# Editing a nanobody against a Croceicoccus epoxide hydrolase family protein

The target is a limonene-1,2-epoxide hydrolase family protein from Croceicoccus, or possibly one domain of it.

Target sequence: MTEPEAESIVRAFISAWNAKDRDAIGRAFHPDIRCTGANYPTAEGREAAITLCDPFLVADAIDWQILNCAVRGTTVFTERVDRFFYTGKPELVVEACGVFDLDESGLIRRWHDYFDTTDIRDTFGED

Starting nanobody, numbered sequentially along the chain: QVQLQESGGGLVQAGGSLRLSCAASGTSFSIIVTGWYRQAPGKERELVAGIAFFGRKNYADSVKGRFTISRDNAKNTVYLQMNSLKPEDTAVYYCAVLQATGEPPGGLTLYWGQGTQVTVSS

Co-folded model of the target and the binder:
Amino acid sequence: MTEPEAESIVRAFISAWNAKDRDAIGRAFHPDIRCTGANYPTAEGREAAITLCDPFLVADAIDWQILNCAVRGTTVFTERVDRFFYTGKPELVVEACGVFDLDESGLIRRWHDYFDTTDIRDTFGED
Amino acid sequence: QVQLQESGGGLVQAGGSLRLSCAASGTSFSIIVTGWYRQAPGKERELVAGIAFFGRKNYADSVKGRFTISRDNAKNTVYLQMNSLKPEDTAVYYCAVLQATGEPPGGLTLYWGQGTQVTVSS
């Protein structure tokens, strides 16, 4: 798999989030994916990873914007601003650096988003 | 191994209410993400209500304002309060939990309940 192909796969994955396409997101995962947000425990396996995503996928709209993207082999680094919109609640804005390790077939084997949890706590404070 | 015990389903008339419970048991665990899913015959399982790892509660559009998810950490129990029930809410309801277990905790493991039938008659 080439570096342009690796980048294209991750950009398509981000587009699937913007489309709230749960099936496309789940199909992008390797069966043994490791999915981690910040310093929270890692979800292991495709079903656990998509279950971790499900509460976010019910947002009224999602707008994940890639600011910069870099590729080394089959590892893709994204700098993003991820916006989630909710009727009657403030939007969630997450500034994240996401790392994606792809296997040779283009499935995501590892996804780790690095972001400041303090800012998120301020946005979500009380339910 | 974590075990999930669901209860609270049954038959109810439209406009009625039910409260589902999902009690988690095990030697060492912390509930990180939880959700209630439902599956009607011939349909795919869908998230109805969830609590994300930030503690934020989220609801499918079809149940907003009628259903409330909550949890009691002392009892390791997750609840779904279902009000103003409609015949279209008829489904098997499943509790799902992403939970860190063991010492030291490894990754999150997904556990499913066996499901509880909710039937709403018109």

Every structure and binding outcome here is a computer prediction, not a measurement.

## 1. Val33 to Leu

After Val33 in CDR1 was changed to Leu, the binder was predicted to hold the target more loosely than the starting design did. Valine had only grazed the target's Thr51, Leu52 and Pro55. Leucine settled against the latter two, but the binder's Ala52 lost contact with the target's Phe56, so the extra bulk may have disturbed a neighbor's fit.

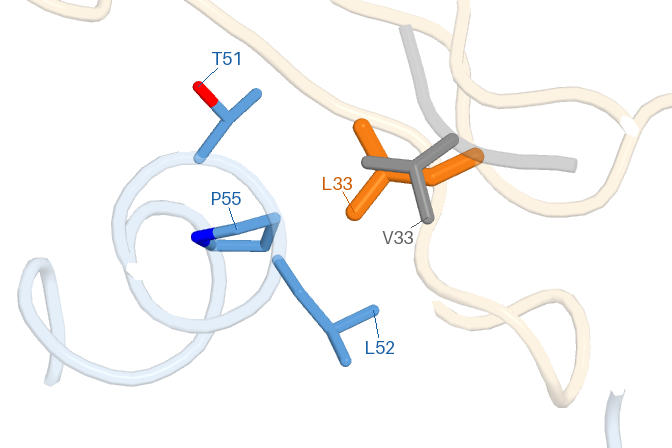
Val33 to Leu beside the target's Thr51, Leu52 and Pro55, with the old side chain gray, the new one orange and target residues blue. Dashes in these pictures mark polar contacts in a single prediction; only those that persist from model to model count as bonds in the text.

## 2. Leu110 to Ser

Changing Leu110 in CDR3 to Ser was computed to be strongly unfavorable. Leucine had rested on a target helix at Glu47, Ala48 and Thr51, and with serine no reliable binding arrangement emerged. A small polar side chain probably could not replace that hydrophobic cover.

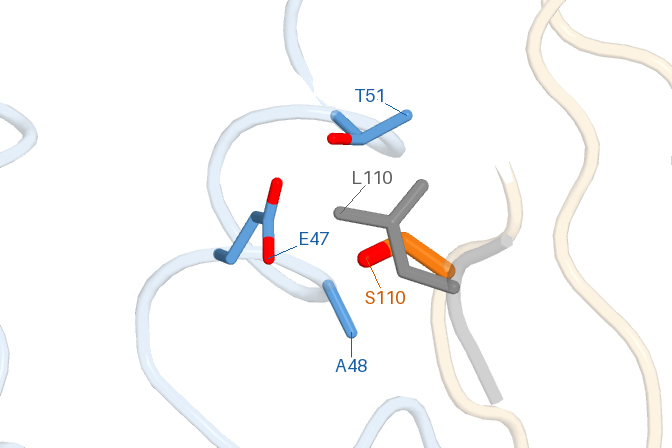
Leu110 to Ser, with the target's Glu47, Ala48 and Thr51.

## 3. Ala52 to Phe

The Ala52 to Phe variant, in CDR2, behaved as a compromised binder in the predictions. The ring kept alanine's contacts with the target's Pro55 and Phe56 and added Leu52 and Phe124. However, the binder's Phe53 and Phe54 both left the target's Phe56, and its Leu108 left Ala43. Although the binder's Phe54 gained the target's Arg121, the new ring seems to have displaced useful packing.

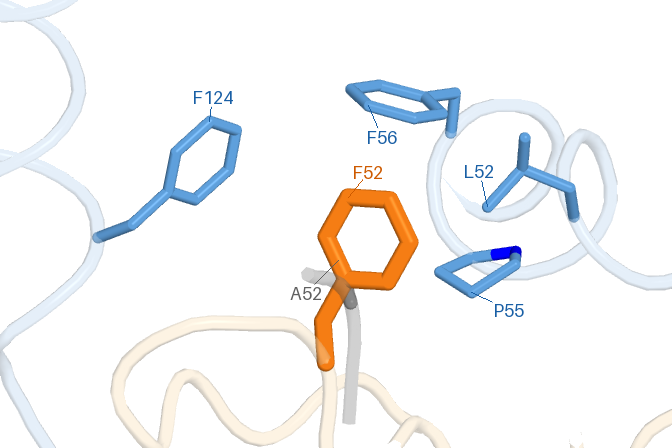
Ala52 to Phe, with the target's Leu52, Pro55, Phe56 and Phe124.

## 4. Leu108 to Tyr

The Leu108 to Tyr variant, in CDR3, was expected to bind far less strongly. Leucine had lain along the target loop of Pro41, Thr42 and Ala43, with a backbone-to-backbone hydrogen bond to Thr42. The variant could not be placed with confidence, perhaps because a large ring kept the backbones apart.

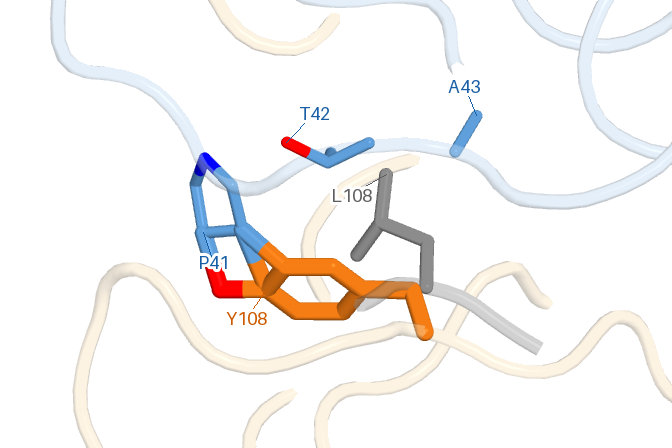
Leu108 to Tyr, with the target's Pro41, Thr42 and Ala43.

## 5. Ile51 to Val

When Ile51 in CDR2 was changed to Val, predicted binding held steady. Both residues only brushed the target's Pro55, so trimming a carbon removed little from the interface. The binder's Lys57 stopped leaning on the target's Asp127, at no evident cost. The starting design remained the running best.

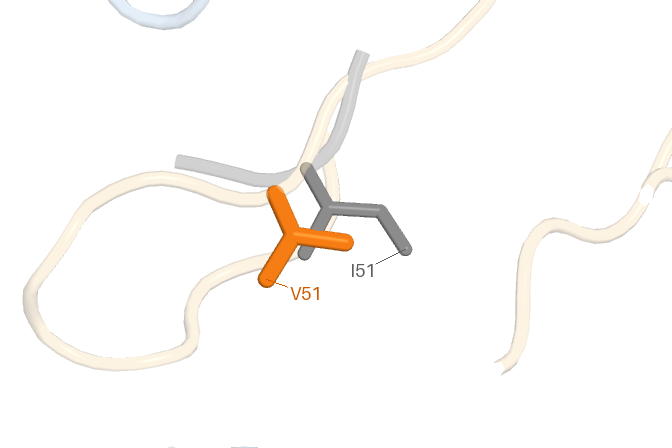
Ile51 to Val, with no target residue close enough to be drawn.

## 6. Arg56 to Phe

After Arg56 in CDR2 was changed to Phe, the modelled binder held the target more tightly than the running best did. Arginine had lain against the target's Tyr86 and Phe124, but its positive charge sat near the target's Lys89. Phenylalanine kept those aromatic partners without the like-charge pairing, which plausibly explains the gain. The binder's Asn58 also reached the target's Tyr86. This variant became the running best.

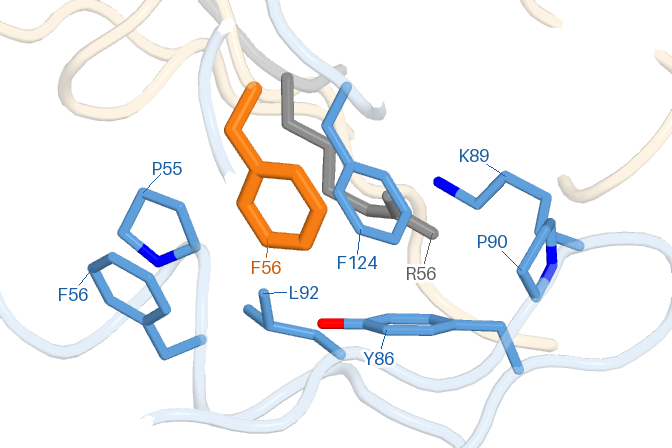
Arg56 to Phe, with target residues including Tyr86, Lys89 and Phe124.

## 7. Asn58 to Asp

Changing Asn58 in CDR2 to Asp was predicted to be unfavorable. Asparagine had hydrogen-bonded to the backbone of the target's Pro55 and touched Pro55, Val58 and Tyr86. Aspartate lost Pro55 and bonded to the backbone of Ala59 instead. A negative charge may be poorly suited to this largely nonpolar patch.

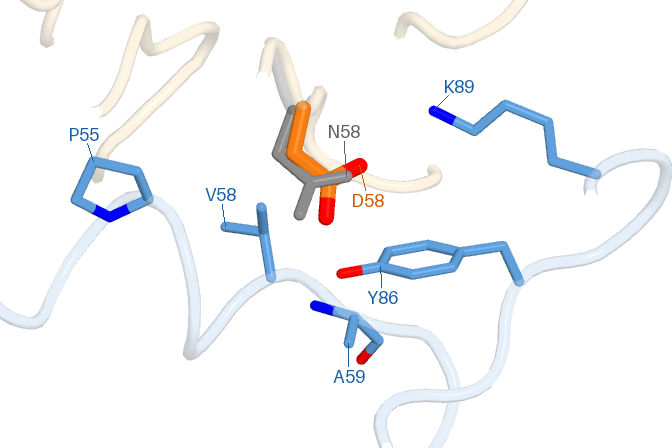
Asn58 to Asp, with the target's Pro55, Val58, Ala59, Tyr86 and Lys89.

## 8. Leu110 to Tyr

The Leu110 to Tyr variant behaved as a severely compromised binder in the calculations. In the running best, leucine sat against the target's Glu47 and Thr51, whereas tyrosine gave no dependable complex. Since serine had also fared badly, the site seemed to tolerate neither a much smaller nor a much larger side chain, although both carried a hydroxyl.

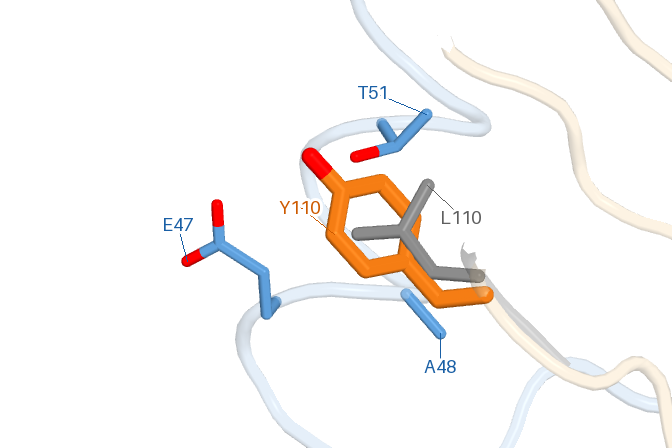
Leu110 to Tyr, with the target's Glu47, Ala48 and Thr51.

## 9. Leu110 to Phe

The Leu110 to Phe variant was expected to bind much less strongly. Again, leucine's fit against the target's Glu47 and Thr51 gave way to an uncertain placement. Phenylalanine lacks tyrosine's hydroxyl, so the bulk or flat shape of the ring was the likelier obstacle for both.

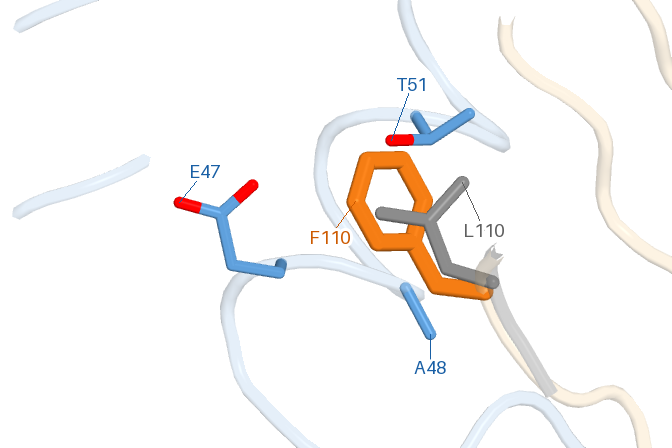
Leu110 to Phe, with the target's Glu47, Ala48 and Thr51.

## 10. Gly55 to Leu

When Gly55 in CDR2 was changed to Leu, predicted binding declined sharply. Glycine had skimmed the target's Phe124 and Gly125. Leucine met Arg121 instead, and the binder's Ile32 gained the target's Pro41. Meanwhile, the flanking binder residues lost target partners: Phe54 left Ile120, and Phe56 left Tyr86. Glycine's small size or backbone flexibility may be what lets both rings sit properly.

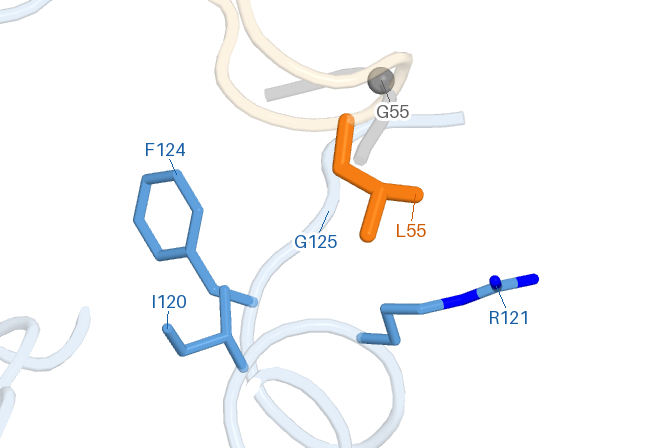
Gly55 to Leu, with the target's Ile120, Arg121, Phe124 and Gly125.

## 11. Gly106 to Leu

After Gly106 in CDR3 was changed to Leu, the binder was predicted to hold on about as tightly as the running best. Both residues made only glancing contact with the target's Pro41 and Thr42. The added side chain apparently found little to grip, and the change was not kept.

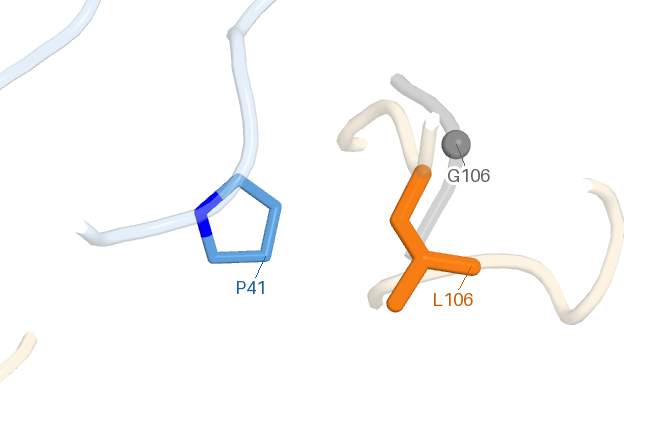
Gly106 to Leu, with the target's Pro41.

## 12. Phe54 to His

Changing Phe54 in CDR2 to His was computed to be highly unfavorable. Phenylalanine had nestled among the target's Tyr40, Phe115 and Ile120. Histidine kept Tyr40 and Ile120 and traded Phe115 for the target's Phe56. With so much contact retained, the likely problem was a smaller, more polar ring in hydrophobic surroundings.

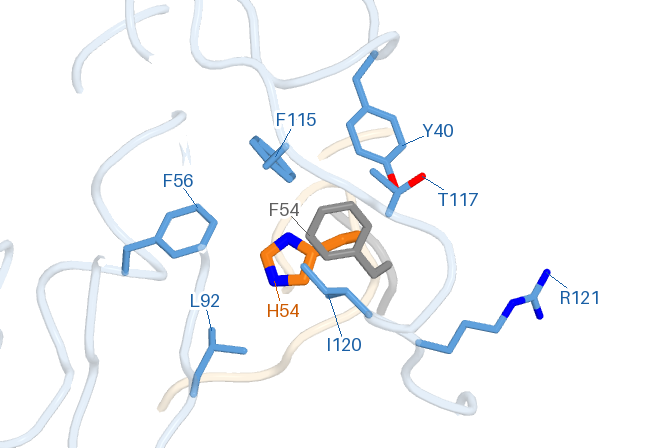
Phe54 to His, with target residues including Tyr40, Phe56, Phe115 and Ile120.

## 13. Leu110 to Ile

The Leu110 to Ile variant behaved as a weaker binder in the predictions, though the loss was milder than with Ser, Tyr or Phe. Isoleucine touched the target's Glu47 and Thr51 just as leucine had, so the contacts did not explain the drop. Branching closer to the backbone may have made the fit less comfortable.

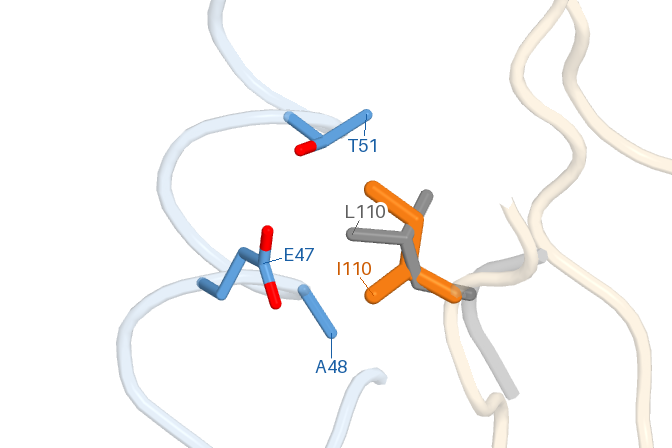
Leu110 to Ile, with the target's Glu47, Ala48 and Thr51.

## 14. Ala52 to Phe

The Ala52 to Phe variant, this time made alongside the binder's Phe56, was expected to bind less strongly. Alanine had touched the target's Phe56, and the ring added Leu52 and Pro55. No neighboring contacts were lost this time, so displaced packing could not be the whole story. Crowding might account for both results, but the contacts left the cause open.

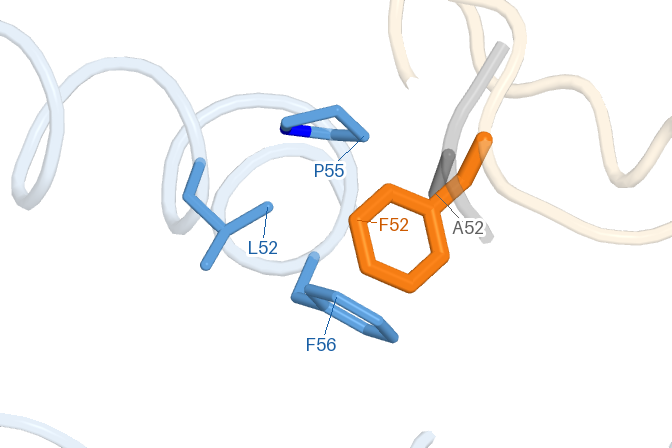
Ala52 to Phe, with the target's Leu52, Pro55 and Phe56.

## 15. Leu98 to Thr

When Leu98 in CDR3 was changed to Thr, predicted binding fell steeply. Leucine had covered Ala48, Thr51 and Leu52 on the target helix, and the variant yielded no trustworthy arrangement. Threonine, shorter and more polar, probably could not fill that hydrophobic spot.

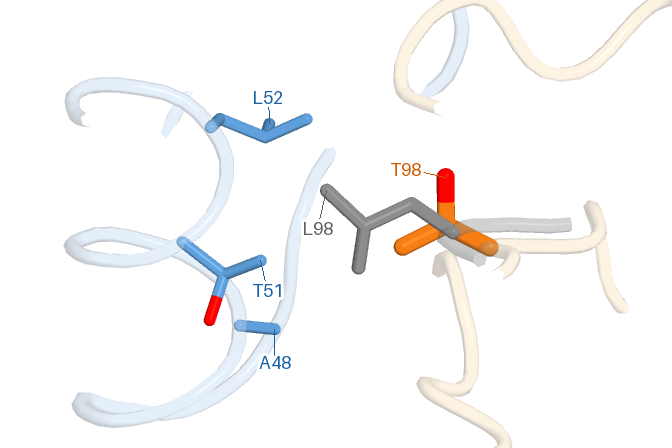
Leu98 to Thr, with the target's Ala48, Thr51 and Leu52.

## 16. Asn58 to Phe

After Asn58 was changed to Phe, the modelled binder held the target far more tightly than the running best did. The ring gave up asparagine's hydrogen bond and its contact with the target's Tyr86, and lay across the target's Asp54, Pro55 and Val58. Nearby, the binder's Phe53 and Phe54 gained the target's Phe124, and the binder's Phe56 gained Pro55.

Broader nonpolar packing apparently outweighed the losses, which included the binder's Ala52 contact with the target's Phe56 and its Lys57 backbone hydrogen bond to the target's Lys89. This variant became the running best.

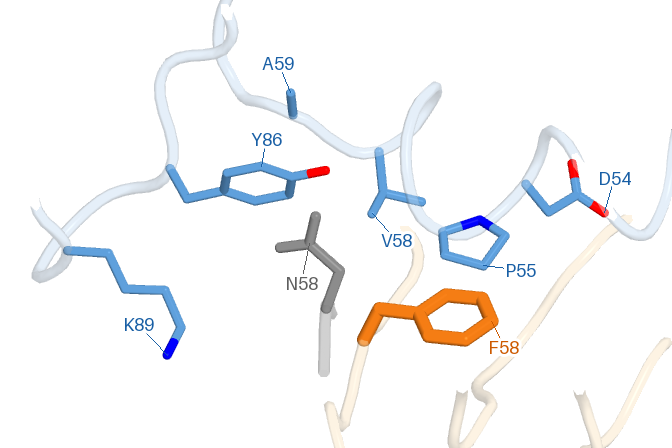
Asn58 to Phe, with target residues including Asp54, Pro55, Val58 and Tyr86.

## 17. Pro105 to Ser

Changing Pro105 in CDR3 to Ser had no appreciable effect on predicted binding. Proline had made no consistent contact with the target, and serine only brushed the target's Glu44. The position seemed peripheral, and the change was not kept.

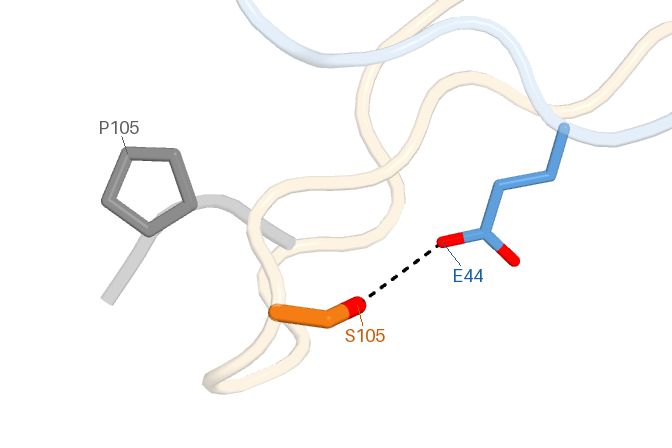
Pro105 to Ser beside the target's Glu44, with the old binder laid onto the new pose.

## What this target wants from a binder

The best design overall was variant 16, carrying Arg56 to Phe and Asn58 to Phe. It had a confidently modelled interface and was predicted to bind far better than the starting nanobody.

Final sequence: QVQLQESGGGLVQAGGSLRLSCAASGTSFSIIVTGWYRQAPGKERELVAGIAFFGFKFYADSVKGRFTISRDNAKNTVYLQMNSLKPEDTAVYYCAVLQATGEPPGGLTLYWGQGTQVTVSS

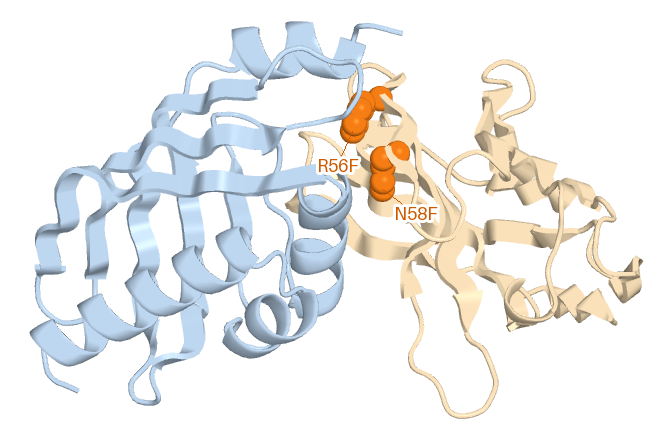
The final complex, with the target pale blue, the binder pale orange and the side chains that differ from the start as orange spheres.

The predictions favor an aromatic CDR2. In the final model, the binder's Phe54 met the target's Ile120, Arg121 and Phe124, its Phe56 reached Pro55, Tyr86, Lys89 and Phe124, and its Phe58 covered Asp54, Pro55 and Val58. Between and beside these rings, small residues were preferred: Gly55 and Ala52, along with Val33 in CDR1.

In CDR3, the predictions favor leucine at 98 and 110, against the target helix bearing Ala48 and Thr51, and at 108, along the target loop from Pro41 to Ala43. Binder positions 51, 105 and 106 tolerated the changes tried. The binder's Phe53 and the polar links from its Tyr37, Lys64 and Trp112 also joined the interface, but were never varied.

The predictions argue against positive charge at binder position 56, negative charge at 58, more polar residues at 54, 98 or 110, rings at 52, 108 or 110, and added bulk at 33 or 55. Even isoleucine fell short at 110. Extra hydrophobic surface appeared to help only where the target had room for it.